# A nanobody against a mixed helix-and-strand surface

A surface that mixes aromatic rings with charged groups poses a problem of compromise: a binder must cover the nonpolar parts without depriving their polar neighbors of water or hydrogen bonds. The UPF0029 domain-containing protein of Phytophthora kernoviae presented such a site to a nanobody. All structures and binding effects described here came from computational prediction, not measurement.

Target sequence: MAIIRRSGVKLGPGGLIRAYGAAAQEVLEQAEIIDKVPTQFLRVRTSFSYVDVVKRACEHFTAEFVSQEFTQDATFTLSVPVHNTTQFVDFVKTKSSGRVEVEEL

Starting nanobody: DVQLVESGGGSVQAGGSLRLSCAASGRTSDIYTYAWFRQAPGKEREFVVAIKRISGSTSYADSVKGRFTISVDNAKDTVYLQMNSLKPEDTAVYYCAAWAVGRDRKYFSLYWGLGTQVTVSS

Folding the sequences together gives this model.
């Protein structure tokens, strides 16, 4: 579970909350940092022969499943941490000899 | 894990109908999409139809549109393929497939059944 454990309060500037607010703001910011890694969506299309390559890439680079469509090919929408996107794309292209198609959304 | 067992295959004359069933067991609540694929002798396995387990949204290969209908009974964790107006070129082993997604959305797997033979003769 991504615990956005906001301390249950939207912290504002202010004098009364200054002691509690500073400690609560620090906890909230750390919780948000822990729970909010910047991500972007990728659309990945592949024949079923390379679905395992995509699965391994998701495991290696912390991608999350968003949706999937079957046609003659498998098409996935994945959420991938921005800092892993180049590695994700390089991995799937290399392991599939370019047969896995990736589009940034 | 998910297990898939197909049934309902058999022989029929061209123009006839068959209904395939695929019973799912195991972690069936993780299933996102059910699908049917088929493989004729000497050919690669090809997509026939899919249905999303919860929404019921479907996708059909052009070669079967209007003749085949997929449905799901989530109370029984069973997906069906009604095949009408069958042609000799529909002869194949038909495989049930399921795309399952882990609860945290970090893991997904494709599961296959063992297949059921459909033979359509002139």
């Amino acid at each position: 579970m991504a615990i956005i454990r906001r301390s249950g309060v939207k912290l504002g500037p202010g004098g009364l909350i200054r002691a509690y607010g500073a400690a609560a703001q620090e906890v909230l910011e750390q919780a948000e940092i822990i729970d909010k890694v910047p991500t972007q969506f990728l659309r990945v299309r592949t024949s079923f022969s390379y679905v395992d390559v995509v699965k391994r890439a998701c495991e290696h680079f912390t991608a999350e499943f968003v949706s999937q469509e079957f046609t003659q090919d498998a098409t996935f929408t994945l959420s991938v941490p921005v800092h892993n996107t180049t590695q994700f794309v390089d991995f799937v292209k290399t392991k599939s000899s370019g047969r896995v198609e990736v589009e940034e959304l | 894990d998910v297990q898939l067992v197909e049934s309902g295959g058999g022989s029929v004359q061209a123009g006839g109908s068959l209904r395939l069933s695929c019973a799912a067991s195991g972690r069936t609540s993780d299933i996102y999409t059910y699908a049917w694929f088929r493989q004729a002798p000497g050919k690669e396995r090809e997509f026939v139809v899919a249905i999303k387990r919860i929404s019921g949204s479907t996708s059909y290969a052009d070669s079967v549109k209007g003749r085949f209908t997929i449905s799901v009974d989530n109370a029984k964790d069973t997906v069906y393929l009604q095949m009408n107006s069958l042609k000799p070129e529909d002869t194949a082993v038909y495989y049930c497939a399921a795309w399952a997604v882990g609860r945290d959305r970090k893991y997904f797997s494709l599961y296959w059944g063992l297949g059921t033979q459909v033979t359509v003769s002139s």

Residues are numbered sequentially along each chain, not by an antibody scheme. Initially, the binder's CDR3 lay against a target helix bearing Val51, Val54, Lys55 and Cys58 and against the strand residues Phe65 and Phe76. CDR1, CDR2 and the framework gathered around the target's Gln68, Glu69 and Phe70. Each mutant was compared with the baseline, the best design up to that point.

## CDR2 and the strand edge

The predicted effect of S59N/K106R on binding was favorable, and this mutant became the baseline. In CDR2, Asn59 kept the serine's hydrogen bond to the backbone of target Phe70; in CDR3, Arg106 lay against target Glu64 as the lysine had. The binder's Phe108 lost touch with target Phe65. These contacts did not explain the gain.

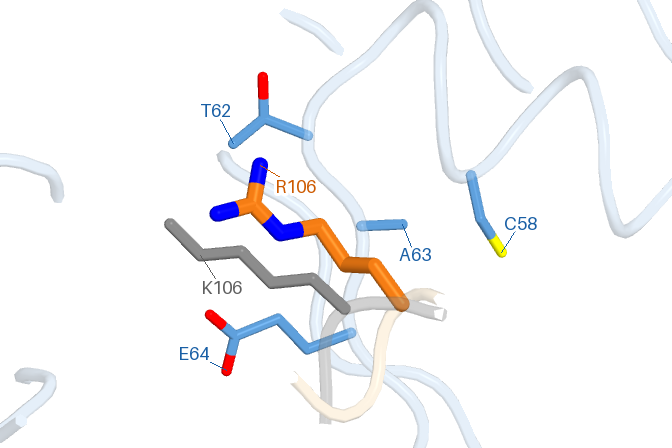
K106R near target Thr62, Ala63 and Glu64, with the old side chain gray, the new one orange and target residues blue. Here and below, any dashes link polar atoms that lie close in one sampled model; the text counts only contacts that most of the models share.

With Y34F/N59G, binding was predicted to be much poorer, and no reliable complex emerged. In CDR1, Tyr34 had only grazed target Phe70, while Asn59 had bonded to its backbone. Losing that bond or disturbing the binder's own structure could have been responsible.

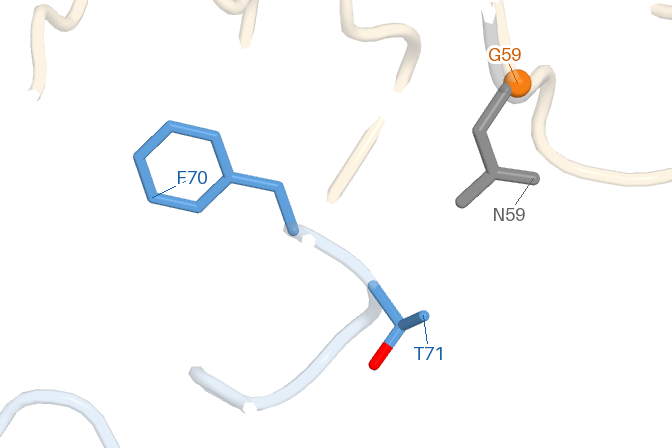
N59G, overlaid on the earlier pose, near target Phe70 and Thr71.

For K52F, computed affinity declined. The binder's Lys52 had formed a salt bridge with target Glu69, whereas phenylalanine merely brushed target Gln68. The binder's Tyr32 also left Gln68, although its Phe108 regained target Phe65. A neutral ring was presumably a poor partner for the carboxylate.

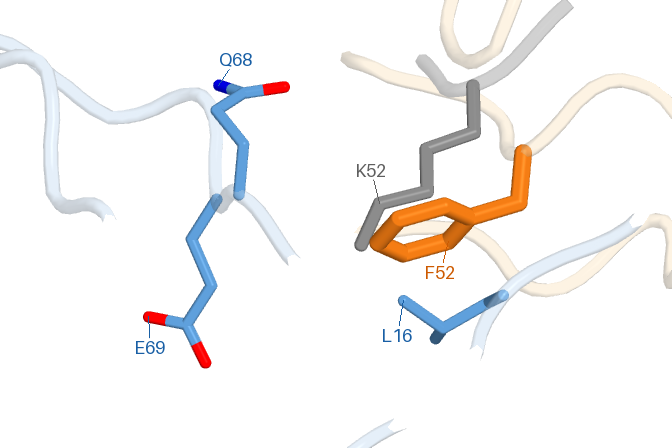
K52F near target Gln68 and Glu69.

## The aromatic patch and its borders

Modelled engagement of the target intensified with W99F, which joined the baseline. Like the tryptophan, Phe99 in CDR3 packed against the target's Phe65, Gln68, Phe70 and Phe76, but it no longer reached Val51. The binder's Phe47 also lost a backbone hydrogen bond to target Gln72. Since contacts were only lost, the smaller ring may simply have fitted more comfortably.

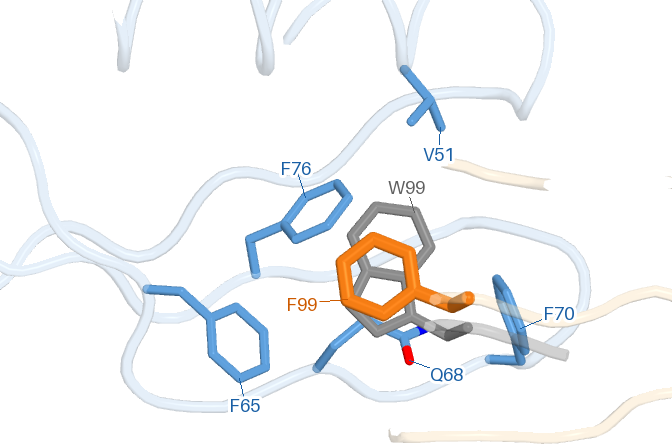
W99F among target Val51, Phe65, Gln68, Phe70 and Phe76.

The model suggested that Y32H/N59D severely hindered recognition. In CDR1, Tyr32 had rested on target Phe65 and Gln68; histidine offered only a hydrogen bond to Gln68. Asp59 gave up the bond to the target's Phe70 backbone and touched Thr71 instead, perhaps bringing an unwelcome charge near target Glu69. The binder's Ala35 and Ala50 also left Phe70, and its Arg105 lost a bond to the target's Phe65 backbone. Neither mutation could be blamed alone.

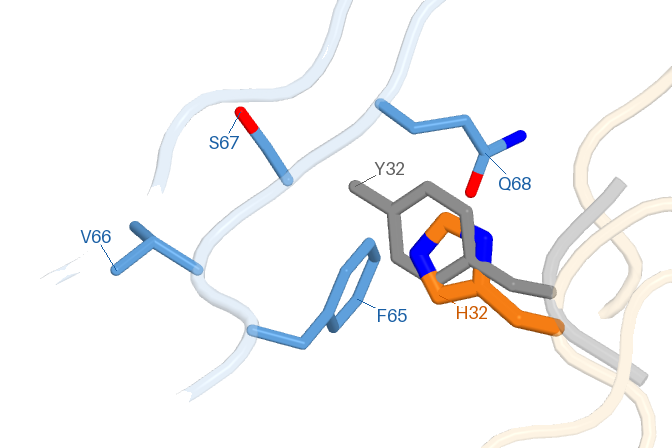
Y32H near target Phe65 and Gln68.

F99V/L110W gave a looser predicted binder than the baseline. Val99 retained only target Phe70 from the ring's partners. Trp110, also in CDR3, added target Val51 and Ala74 to the leucine's Phe48 and Phe70, while the binder's Ser109 lost its hydrogen bond to target Lys55. Added bulk at one position apparently did not make up for a gap at the other.

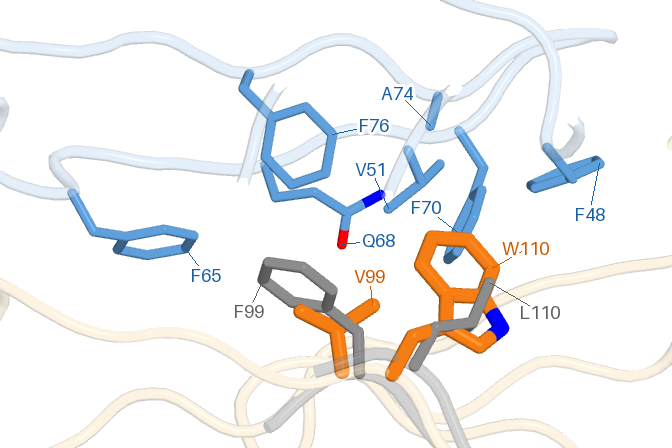
F99V/L110W among target Phe48, Val51, Phe65, Phe70 and Phe76.

## CDR3 along the helix

The computed effect of F108Y was detrimental. The binder's Phe108 had nestled among target Val54, Lys55, Cys58 and Phe76. Tyrosine hydrogen-bonded with Lys55 and kept Phe76, but lost Val54 and Cys58. New backbone bonds from framework Arg45 and Phe47 to target Gln72 did not compensate, suggesting that nonpolar packing mattered more.

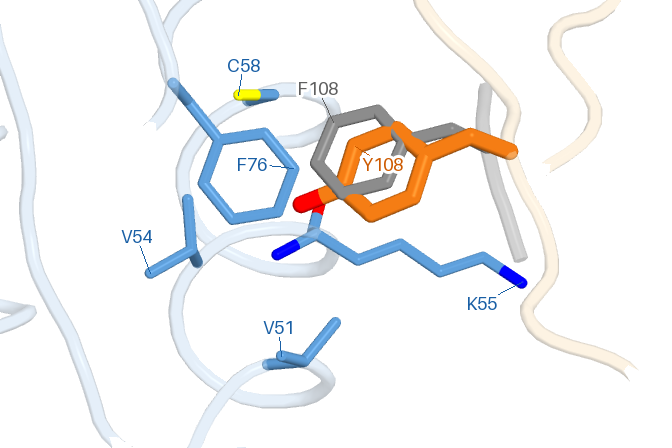
F108Y beside target Val54, Lys55, Cys58 and Phe76.

With the reversion R106K, binding was expected to be comparable, so arginine stayed. In the current baseline it formed a salt bridge with target Glu64; lysine merely touched that residue, and the binder's Tyr107 left target Glu59. The bridge seemed to contribute little, hinting that the earlier gain owed more to S59N.

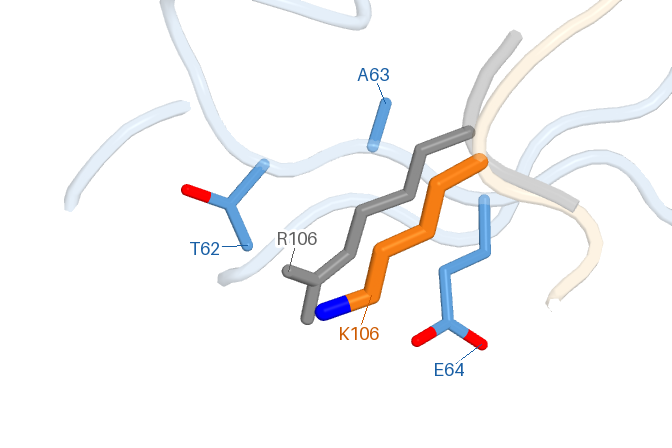
R106K near target Thr62, Ala63 and Glu64.

## Around target Phe70 and Phe76

Predicted affinity fell steeply with T33Q/A50I, which yielded no trustworthy pose. The binder's Thr33 had hydrogen-bonded to target Gln68 and, like its Ala50, packed against target Phe70. Both replacements were larger, so crowding around that ring was a plausible cause.

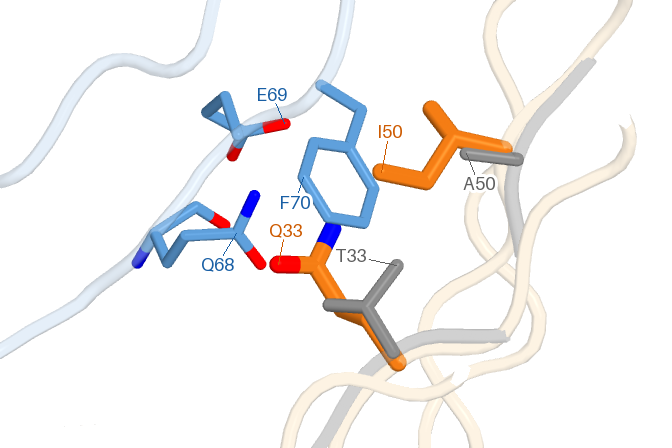
T33Q/A50I, overlaid on the earlier pose, near target Gln68, Glu69 and Phe70.

Modelled engagement waned sharply with F108Q, and the binder could not be placed with confidence. A flexible amide had replaced the ring that lay between the target's helix and its Phe76. Together with the tyrosine result, this implied a pocket ill suited to polar groups.

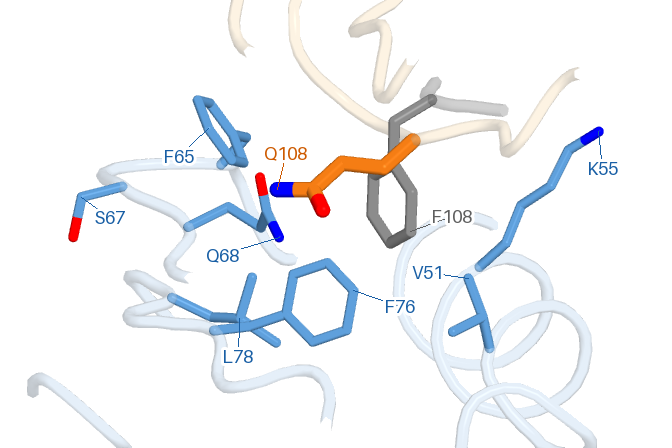
F108Q, overlaid on the earlier pose, near target Val51, Lys55, Phe65 and Phe76.

According to the model, L110K greatly hindered recognition, again leaving no dependable complex. The binder's Leu110 had contacted target Phe48 and Phe70. Burying a lysine there would probably have stripped water from its charge at considerable cost.

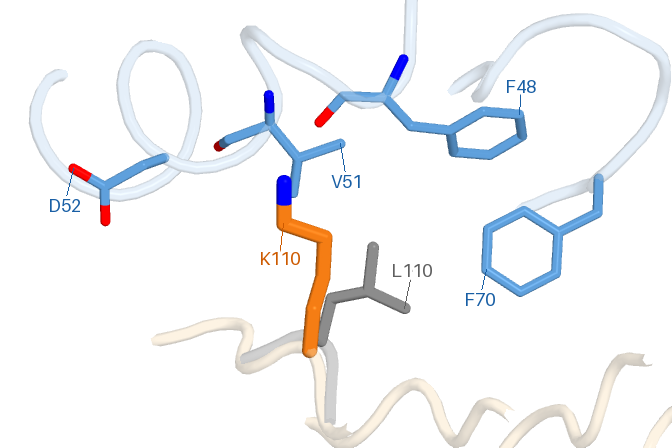
L110K, overlaid on the earlier pose, near target Phe48, Val51 and Phe70.

## Around target Phe65

R105N was predicted to bind about as tightly as the baseline and was not retained. Asparagine lost the arginine's hydrogen bonds to the target backbone at Phe65 and Val66, but preserved both the main-chain pairing with Phe65 and the packing against it. This CDR3 position seemed to act mainly through its backbone.

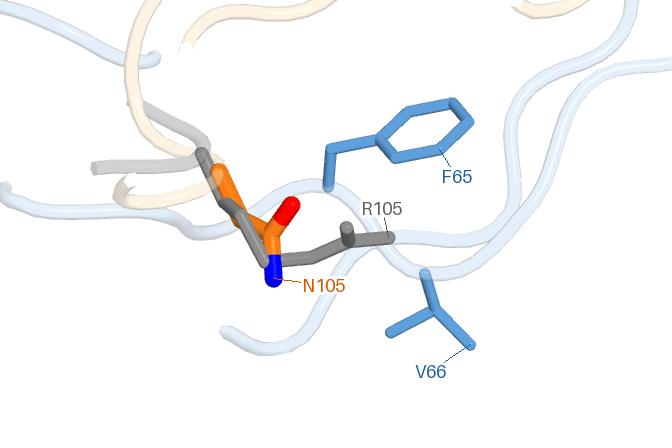
R105N beside target Phe65 and Val66.

The modelled effect of F99Y was unfavorable. Tyrosine touched the same target residues as phenylalanine, namely Phe65, Gln68, Phe70 and Phe76, so the contacts offered no explanation. Its hydroxyl may have been buried without a partner.

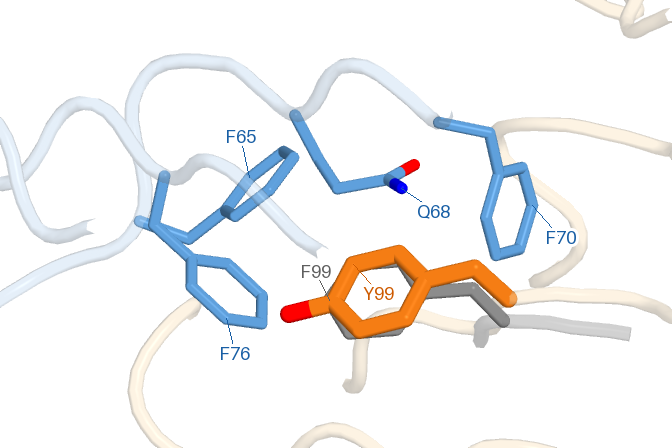
F99Y among target Phe65, Gln68, Phe70 and Phe76.

With R106V, predicted binding was comparable, and the baseline stood. Valine exchanged the salt bridge with target Glu64 for contact with target Glu59, further evidence that a positive charge was dispensable here.

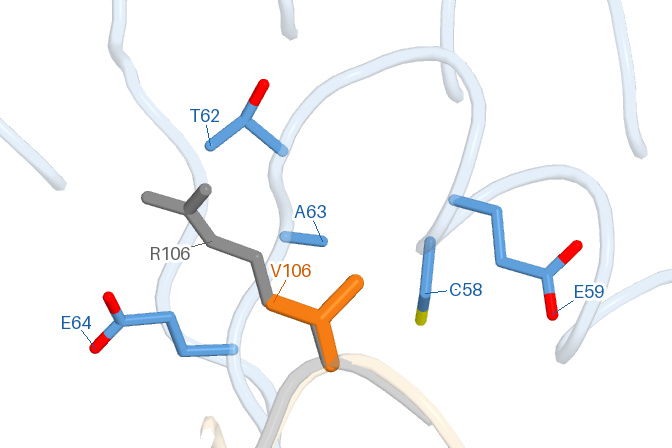
R106V near target Glu59, Thr62 and Glu64.

For Y32E, computed affinity showed no real departure from the baseline, which was kept. Glutamate held target Phe65 but released Gln68. The binder's Lys52 traded its bridge with target Glu69 for a bond to the Gln68 backbone, its Leu110 gained target Val51, and its Ala50 left target Phe70. An aromatic ring at position 32 appeared unnecessary.

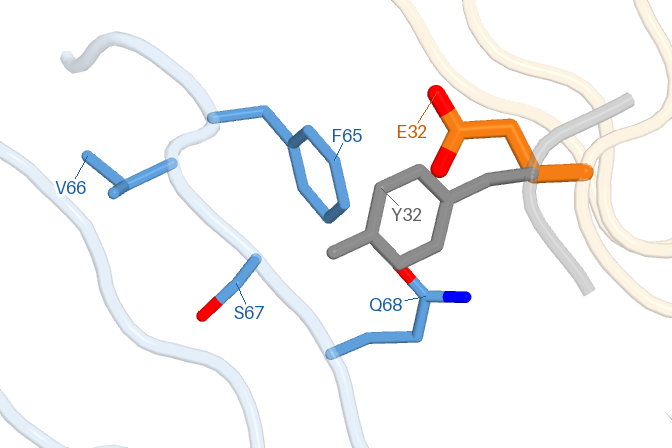
Y32E near target Phe65 and Gln68.

Predicted engagement dropped drastically with F99N, for which no credible pose was found. A small polar amide presumably could not replace the ring's packing against target Phe65, Phe70 and Phe76.

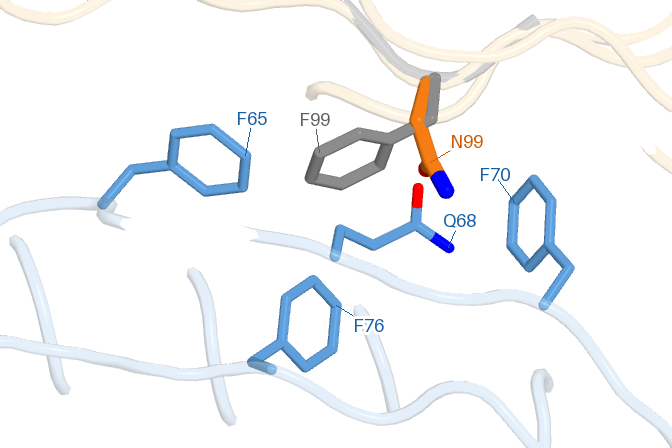
F99N, overlaid on the earlier pose, among target Phe65, Gln68, Phe70 and Phe76.

The model suggested that Y32H/R106V hindered recognition. His32 kept target Phe65 but lost Gln68, Val106 only skimmed target Glu64 and its neighbors, and the binder's Arg105 lost a bond to the Phe65 backbone. Because R106V alone had been neutral, suspicion fell on the histidine or on the combination.

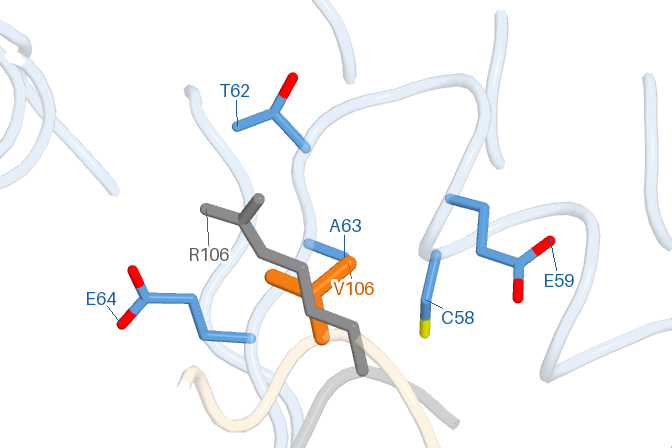
R106V, in the double mutant, near target Cys58, Glu59, Ala63 and Glu64.

Y32M gave a far tighter predicted binder and became the baseline. Methionine packed against target Phe65 without the tyrosine's Gln68 contact. The binder's Leu110 gained target Val51, its Ala35 and Ala50 left target Phe70, and its Arg106 lost the bridge to target Glu64. Glutamate had made some of the same shifts without benefit, so contacts alone did not explain the gain. A flexible, nonpolar thioether may have suited the Phe65 ring better.

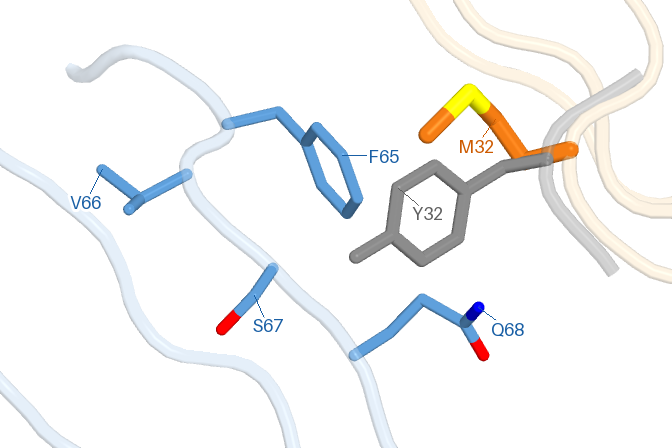
Y32M near target Phe65 and Gln68.

## What the site favors

The best design carried Y32M/S59N/W99F/K106R. It was predicted to bind far better than the starting nanobody, with a confidently modelled interface.

Final sequence: DVQLVESGGGSVQAGGSLRLSCAASGRTSDIMTYAWFRQAPGKEREFVVAIKRISGSTNYADSVKGRFTISVDNAKDTVYLQMNSLKPEDTAVYYCAAFAVGRDRRYFSLYWGLGTQVTVSS

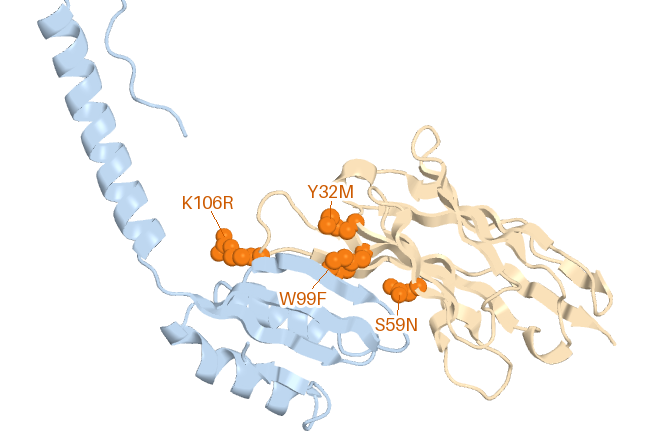
The final complex, with the target pale blue, the binder pale orange and side chains that differ from the start as orange spheres.

The predictions favored a well-fitted nonpolar core: binder Phe99 against target Phe65, Phe70 and Phe76, binder Phe108 against the target helix, binder Met32 on target Phe65, and binder Leu110 near target Val51. At the border, they supported keeping the binder's Thr33 for target Gln68, and its Lys52 and Asn59, both of which finally bonded to target Glu69. Binder position 105 appeared to need mainly its backbone pairing, and position 106 tolerated varied side chains.

The predictions disfavored polar groups at binder positions 99 and 108, even a single hydroxyl, as well as lysine at 110 and phenylalanine at 52. Less certainly, since these came in pairs, they argued against histidine at 32, glycine or aspartate at 59, and extra bulk at 33 and 50.